Q: The target is an SCP domain-containing protein from Bacteroidota, or possibly one domain of it: MQNIIILLLSSLIWFGSPVTQAEEDGWPPELNTGKDVYYLDDIERQVLLELNKVRHNPRRFAEEYMEELRASFEGKVYTYPGRTPVNTKEGVGPLNECIQILKEIDPIPIIYPAEGLAQAAFLLADDQQKHGGIGHISKNGSTPQNRIKRYGNWDICSGEDITYGSFEAREIVIALLIDDGVPDRGHRKNVLSSCFHFAGVAYGGHPTYQSMCVIDYAGDYKTK

The starting design is a 63-residue minibinder: MSLKDILDVLEYVKDSEKLFRKFYRALARLYKKLKEKGGDVEVEVELSNDEDSIFFFKLRANR

Where do they meet?

A: The binder's second strand pairs with the edge of a target sheet, with backbone hydrogen bonds running from Ile156 to Ile162. Binder Ile54 and Phe56 lie against a target patch around Pro144, while Phe55 meets target Cys157 and Phe196. The binder's first helix adds Asp8, at target Ser194, and Tyr12, at target Lys189 and Asn190. All structures and binding outcomes here come from computation, not measurement.

Q: What does F57L do on the binder's second strand?

A: Its predicted effect is neutral, so the starting design stays. Leucine, like phenylalanine, only grazes target Trp154, Ile156 and Cys157, which suggests the ring contributes little.

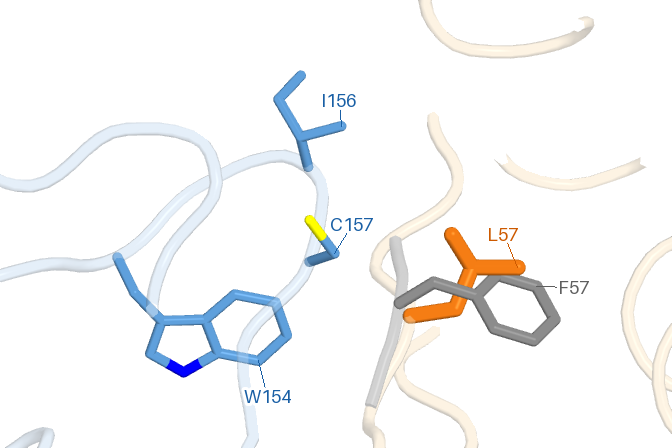
F57L beside target Trp154, Ile156 and Cys157, with the old side chain gray, the new one orange and target residues blue. Throughout, dashed lines are the polar contacts of just the one model drawn; only those that persist from model to model count as bonds in the text.

Q: What about Y24L with F56Y?

A: The prediction is essentially unchanged, and neither is kept. Binder position 24, on the second helix, has no lasting hold on the target. Tyr56 preserves the strand pairing and the contact with target Gln145 and Trp154, though it loses Pro144.

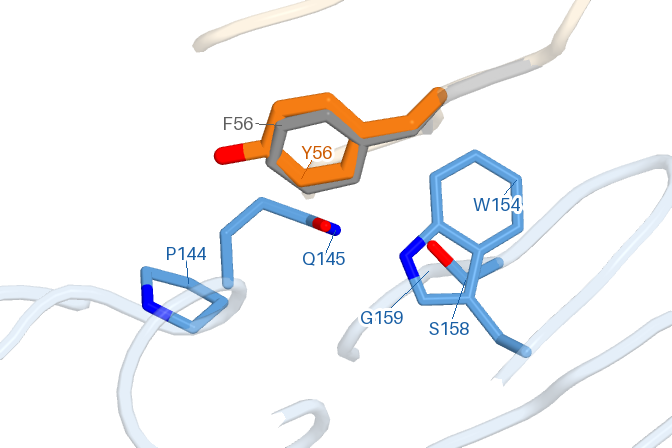
F56Y with target Pro144, Gln145, Trp154 and Ser158.

Q: And S48Y, E51K and I54V together?

A: The predicted effect is positive, making this the best design so far. On the binder's first strand, Tyr48 reaches target Asp184 and Gly186, where serine made no regular contact. In the loop, Lys51 forms backbone hydrogen bonds with target His136, which glutamate only brushed. Val54, a branched residue well suited to strands, keeps isoleucine's contacts and adds target Gly159. Any of the three could be responsible.

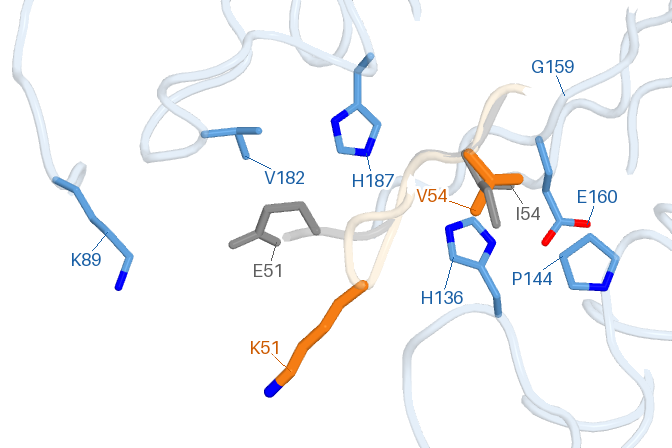
I54V and E51K with target His136, Pro144, Gly159 and Glu160.

Q: How does E17I with F56Y compare?

A: It is neutral in the prediction and is not carried forward. Binder position 17, on the second helix, stays clear of the target. Tyr56 picks up target Pro144, while binder Phe57 slips off target Cys157.

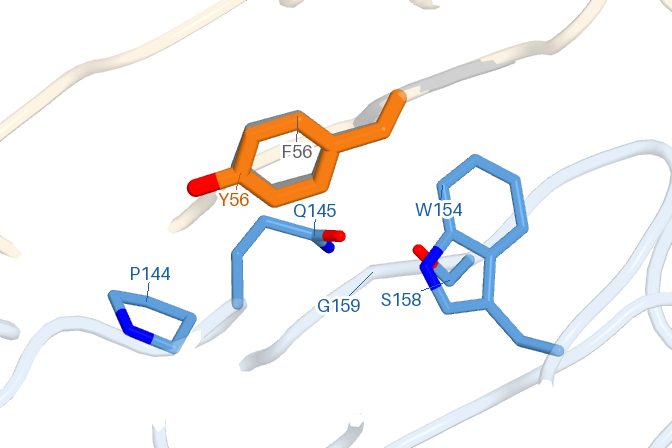
F56Y among target Pro144, Gln145, Trp154 and Ser158.

Q: What happens with F57I alone?

A: This has a positive predicted effect and becomes the best design so far. Phe57 rested against target Cys157, whereas isoleucine hardly reaches it, so direct contact doesn't explain the gain. Binder Phe56 does regain side-chain contact with target Ser158. Isoleucine's preference for strands may steady this segment.

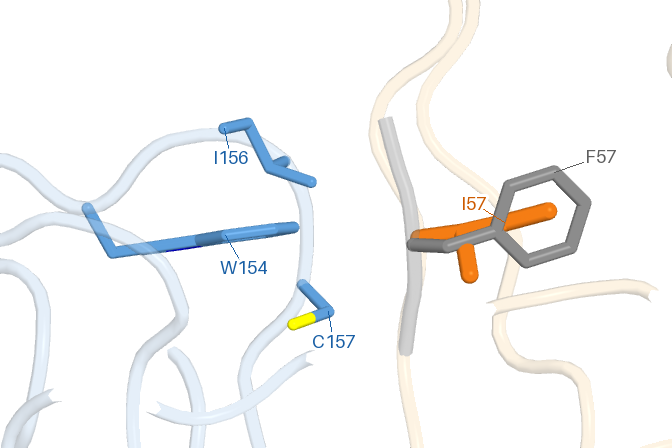
F57I next to target Trp154, Ile156 and Cys157.

Q: What comes of D52K with K58A?

A: The predicted effect is strongly negative, and the pair is dropped. The variant has no reliably placed binding mode, so new contacts can't be read. Binder Asp52 had hydrogen-bonded to target His187 and the backbone of Ile162, while Lys58 lay along target Trp154 and Ile156. Reversing the loop's charge or shortening the lysine could each undo an anchor.

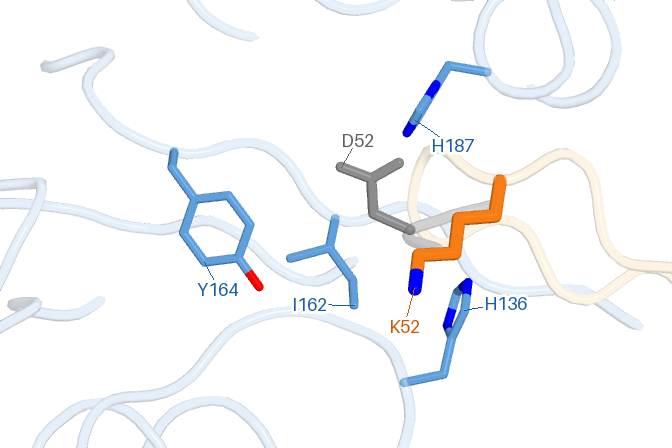
D52K laid onto the earlier design's pose, with target His136, Ile162, Tyr164 and His187.

Q: And D52K with F56G?

A: This is also strongly negative in the prediction, with no trustworthy placement, and is discarded. Glycine removes the binder ring that covered target Gln145 and Trp154, and tends to loosen strands. D52K is common to both variants, which casts suspicion on it without isolating it.

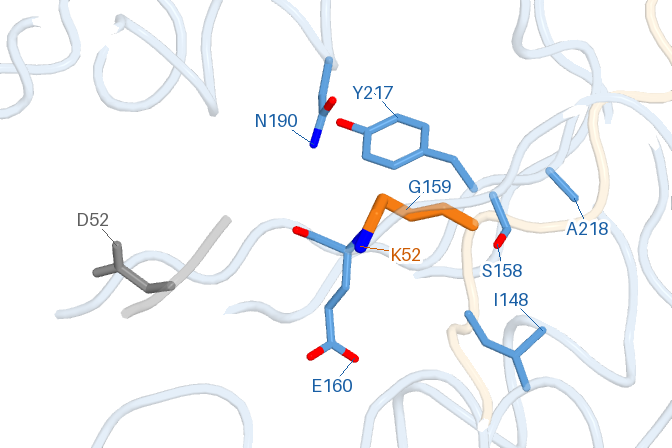
D52K laid onto the earlier design's pose, with target residues including Ser158, Gly159, Glu160 and Asn190.

Q: How do Y12M and V54A fare?

A: Their predicted effect is negative, so neither stays. Binder Met12 still touches target Lys189 and adds Ser193. Ala54 keeps its backbone bonds but no longer lies against target Pro144, Gly159 or Glu160, and the binder loop loses hydrogen bonds to target His136. Alanine may be too small for this spot, though the methionine could share the blame.

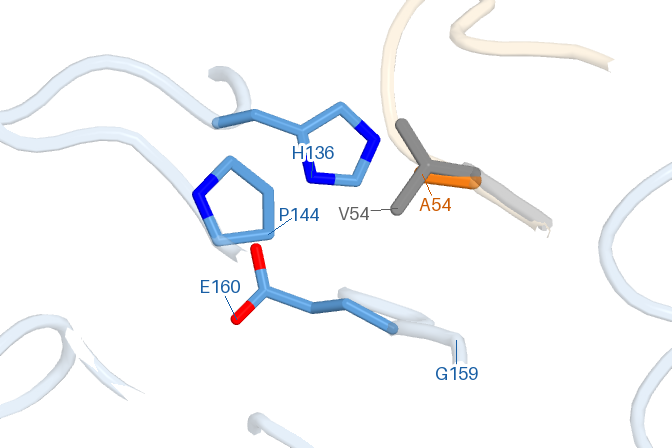
V54A with target His136, Pro144, Gly159 and Glu160.

Q: What about Y48W, F56W and I57V?

A: The set has a large negative predicted effect and is left behind. Binder Trp48 trades target Asp184 for Lys189, Trp56 loses side-chain contact with target Ser158, and Val57 stays as peripheral as isoleucine. The bulkier rings may fit poorly, but these modest shifts don't account for so large a drop.

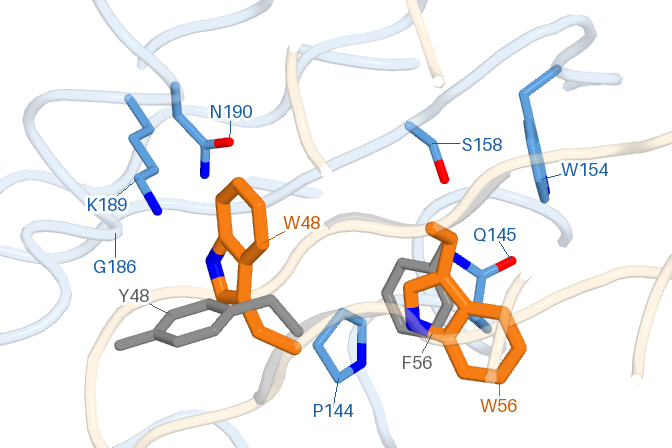
F56W and Y48W with target Gln145, Trp154, Ser158, Gly186 and Lys189.

Q: What do Y48I and K51R do?

A: The predicted effect is sharply negative, and the best design so far stands. Binder Ile48 only skims the target, giving up the ring's contact with Asp184 and Gly186. Arg51 keeps the positive charge but leans on target Ile134, without the backbone bond to His136. Both ends of the turn may therefore be held less well.

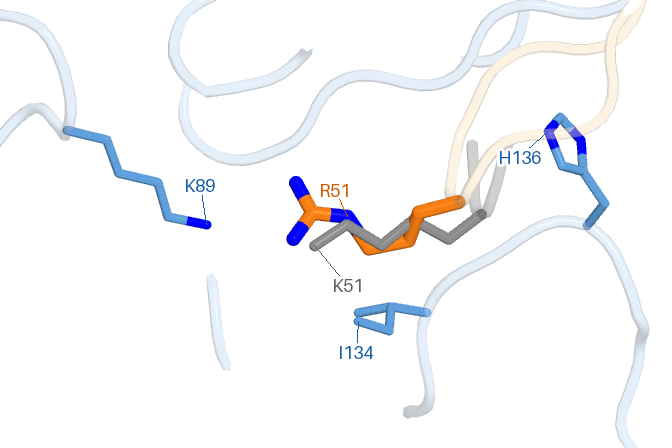
K51R with target Lys89, Ile134 and His136.

Q: And L10Y with F56Y?

A: Here the predicted effect is positive, and both enter the best design so far. Binder Tyr56 adds target Pro144 to the contacts phenylalanine had. Position 10, on the first helix, has no persistent target contact with either side chain. Since F56Y was neutral in earlier combinations, the gain might come from Tyr10 acting within the binder, or from Tyr56 now having Ile57 beside it.

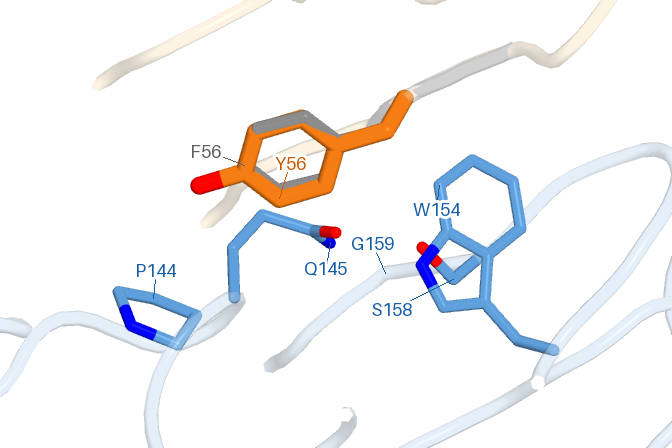
F56Y alongside target Pro144, Gln145, Trp154 and Ser158.

Q: What follows from D8E, Y12E and R60I?

A: The combination is negative in the prediction and is not adopted. The binder's longer Glu8 hydrogen-bonds to target His197 instead of Ser194. Glu12 moves to target Ser193, abandoning tyrosine's bonds to Lys189 and Asn190. At the end of the second strand, Ile60 cannot form arginine's salt bridge with target Asp155. The new bonds apparently don't repay the losses.

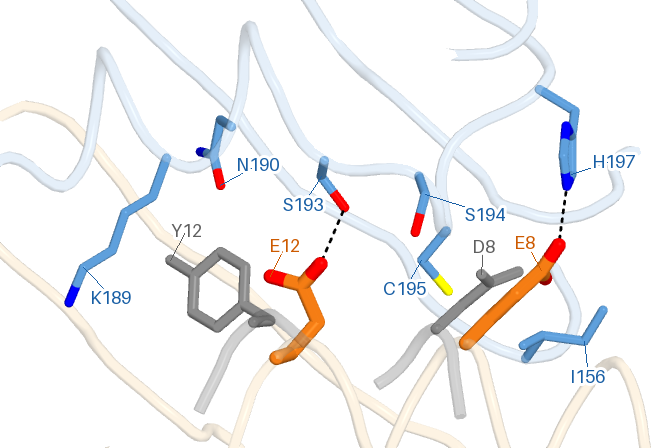
Y12E and D8E with target Lys189, Asn190, Ser193, Ser194 and His197.

Q: How about D5E, K51E and V54L?

A: Their predicted effect is strongly negative, so they are set aside. Binder Glu5 still meets target Ile156, position 51 only brushes the target either way, and Leu54 has valine's partners. Binder Tyr56, however, loses side-chain contact with target Pro144 and Ser158. Leucine's shape might displace it, or the added negative charge might be unwelcome, but the contacts don't settle this.

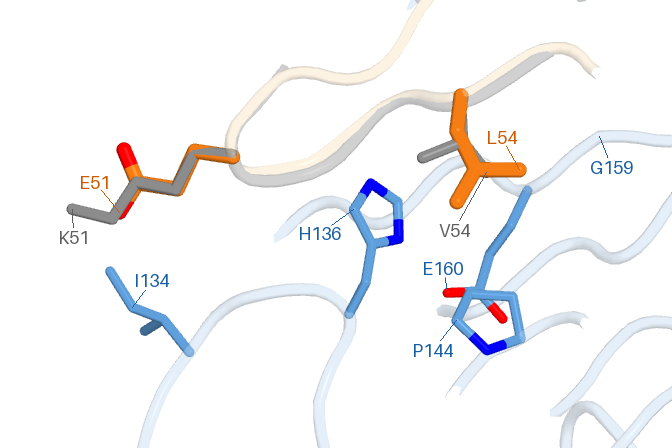
V54L and K51E with target Ile134, His136, Pro144 and Glu160.

Q: What does F55M do by itself?

A: It has a large negative predicted effect, and phenylalanine stays. Methionine still touches target Cys157 and Phe196, but binder Asp8 loses its hold on target Ser194 and Cys195. A rigid ring probably fills this hydrophobic spot better than a flexible chain, and may help position the binder's first helix.

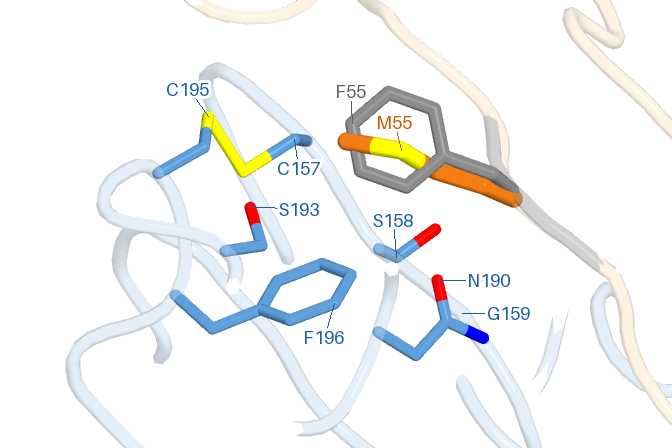
F55M with target Cys157, Cys195 and Phe196.

Q: And Y12E, K51F and V54Q?

A: The predicted effect is heavily negative, and none is retained. Binder Glu12 loses regular contact with the target, and Asp8 also comes away. Phe51 settles against target Ile134 and Gly135, while polar Gln54 keeps its backbone bonds but loses side-chain contact with target Gly159 and Glu160. Binder Asp50 also ends up near target Asp184, a likely repulsion.

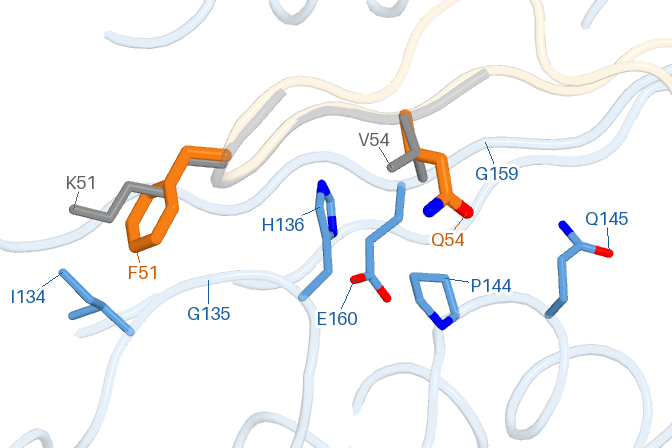
V54Q and K51F with target Ile134, Gly135, His136, Pro144 and Glu160.

Q: What about F55Y with K58G?

A: A negative effect is predicted, so both are dropped. Binder Tyr55 keeps target Phe196 but loses Cys157, perhaps because its hydroxyl is hard to accommodate. Gly58 still pairs with the backbone of target Ile156, but lacks lysine's hydrogen bond and broad contact with Trp154. Either loss could matter.

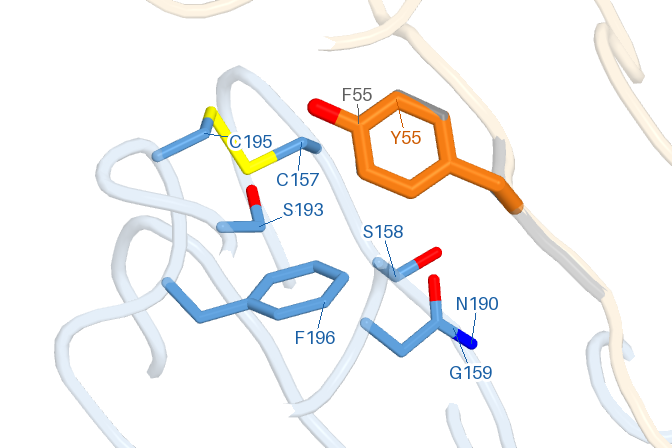
F55Y with target Cys157, Asn190 and Phe196.

Q: How does Y12E with I57V turn out?

A: The predicted effect is strongly negative, and the pair is not kept. Binder Glu12 bonds to target Ser193 and Ser194 in place of Lys189 and Asn190, while Asp8 loses its own bond to Ser194. Val57 remains peripheral. Every variant replacing Tyr12 does worse, which suggests the ring matters, although each carries other substitutions.

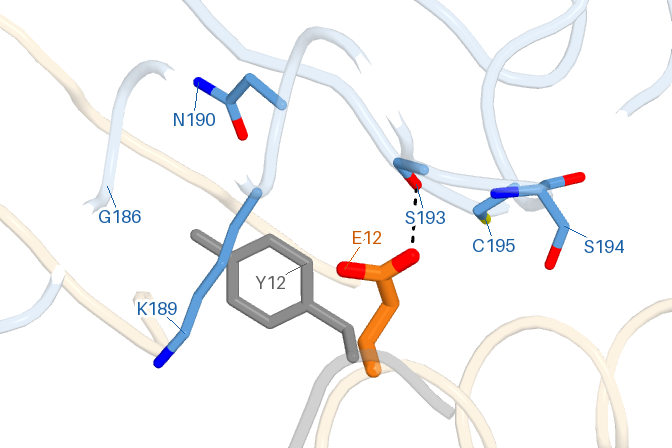
Y12E with target Lys189, Asn190, Ser193 and Ser194.

Q: Which design is best overall?

A: The one carrying L10Y, S48Y, E51K, I54V, F56Y and F57I. Its predicted binding is far better than the starting design's, and its interface is modelled with confidence.

Its sequence is: MSLKDILDVYEYVKDSEKLFRKFYRALARLYKKLKEKGGDVEVEVELYNDKDSVFYIKLRANR

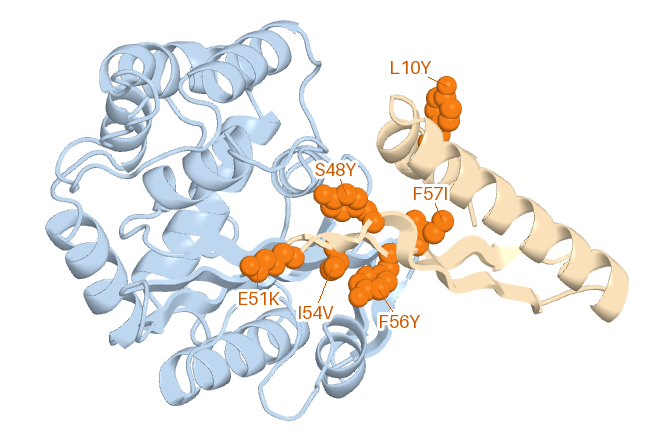
The final complex, with the target pale blue, the binder pale orange and side chains that differ from the start as orange spheres.

Q: What does this target want from a binder?

A: The predictions favor a strand paired with the target's Ile156 to Ile162 edge. On that binder strand, they favor a compact, branched hydrophobic residue at 54, phenylalanine at 55 against target Cys157 and Phe196, and tyrosine or phenylalanine at 56 over target Gln145 and Trp154. Isoleucine suits 57 despite little contact, while Lys58 and Arg60 reach target Trp154 and Asp155.

Around the binder's turn, the preferred design has Tyr48 against target Asp184 and Gly186, followed by Lys51, with Asp52 and Ser53 hydrogen-bonding around target His187. On the first helix, it keeps Asp8 at target Ser194 and Tyr12 at target Lys189 and Asn190.

The clearest thing to avoid is methionine at binder position 55. On evidence from combined substitutions only, the predictions also disfavor lysine at 52, glutamate at 12, tryptophan or isoleucine at 48, alanine, leucine or glutamine at 54, and stripping the side chains from 56 or 58.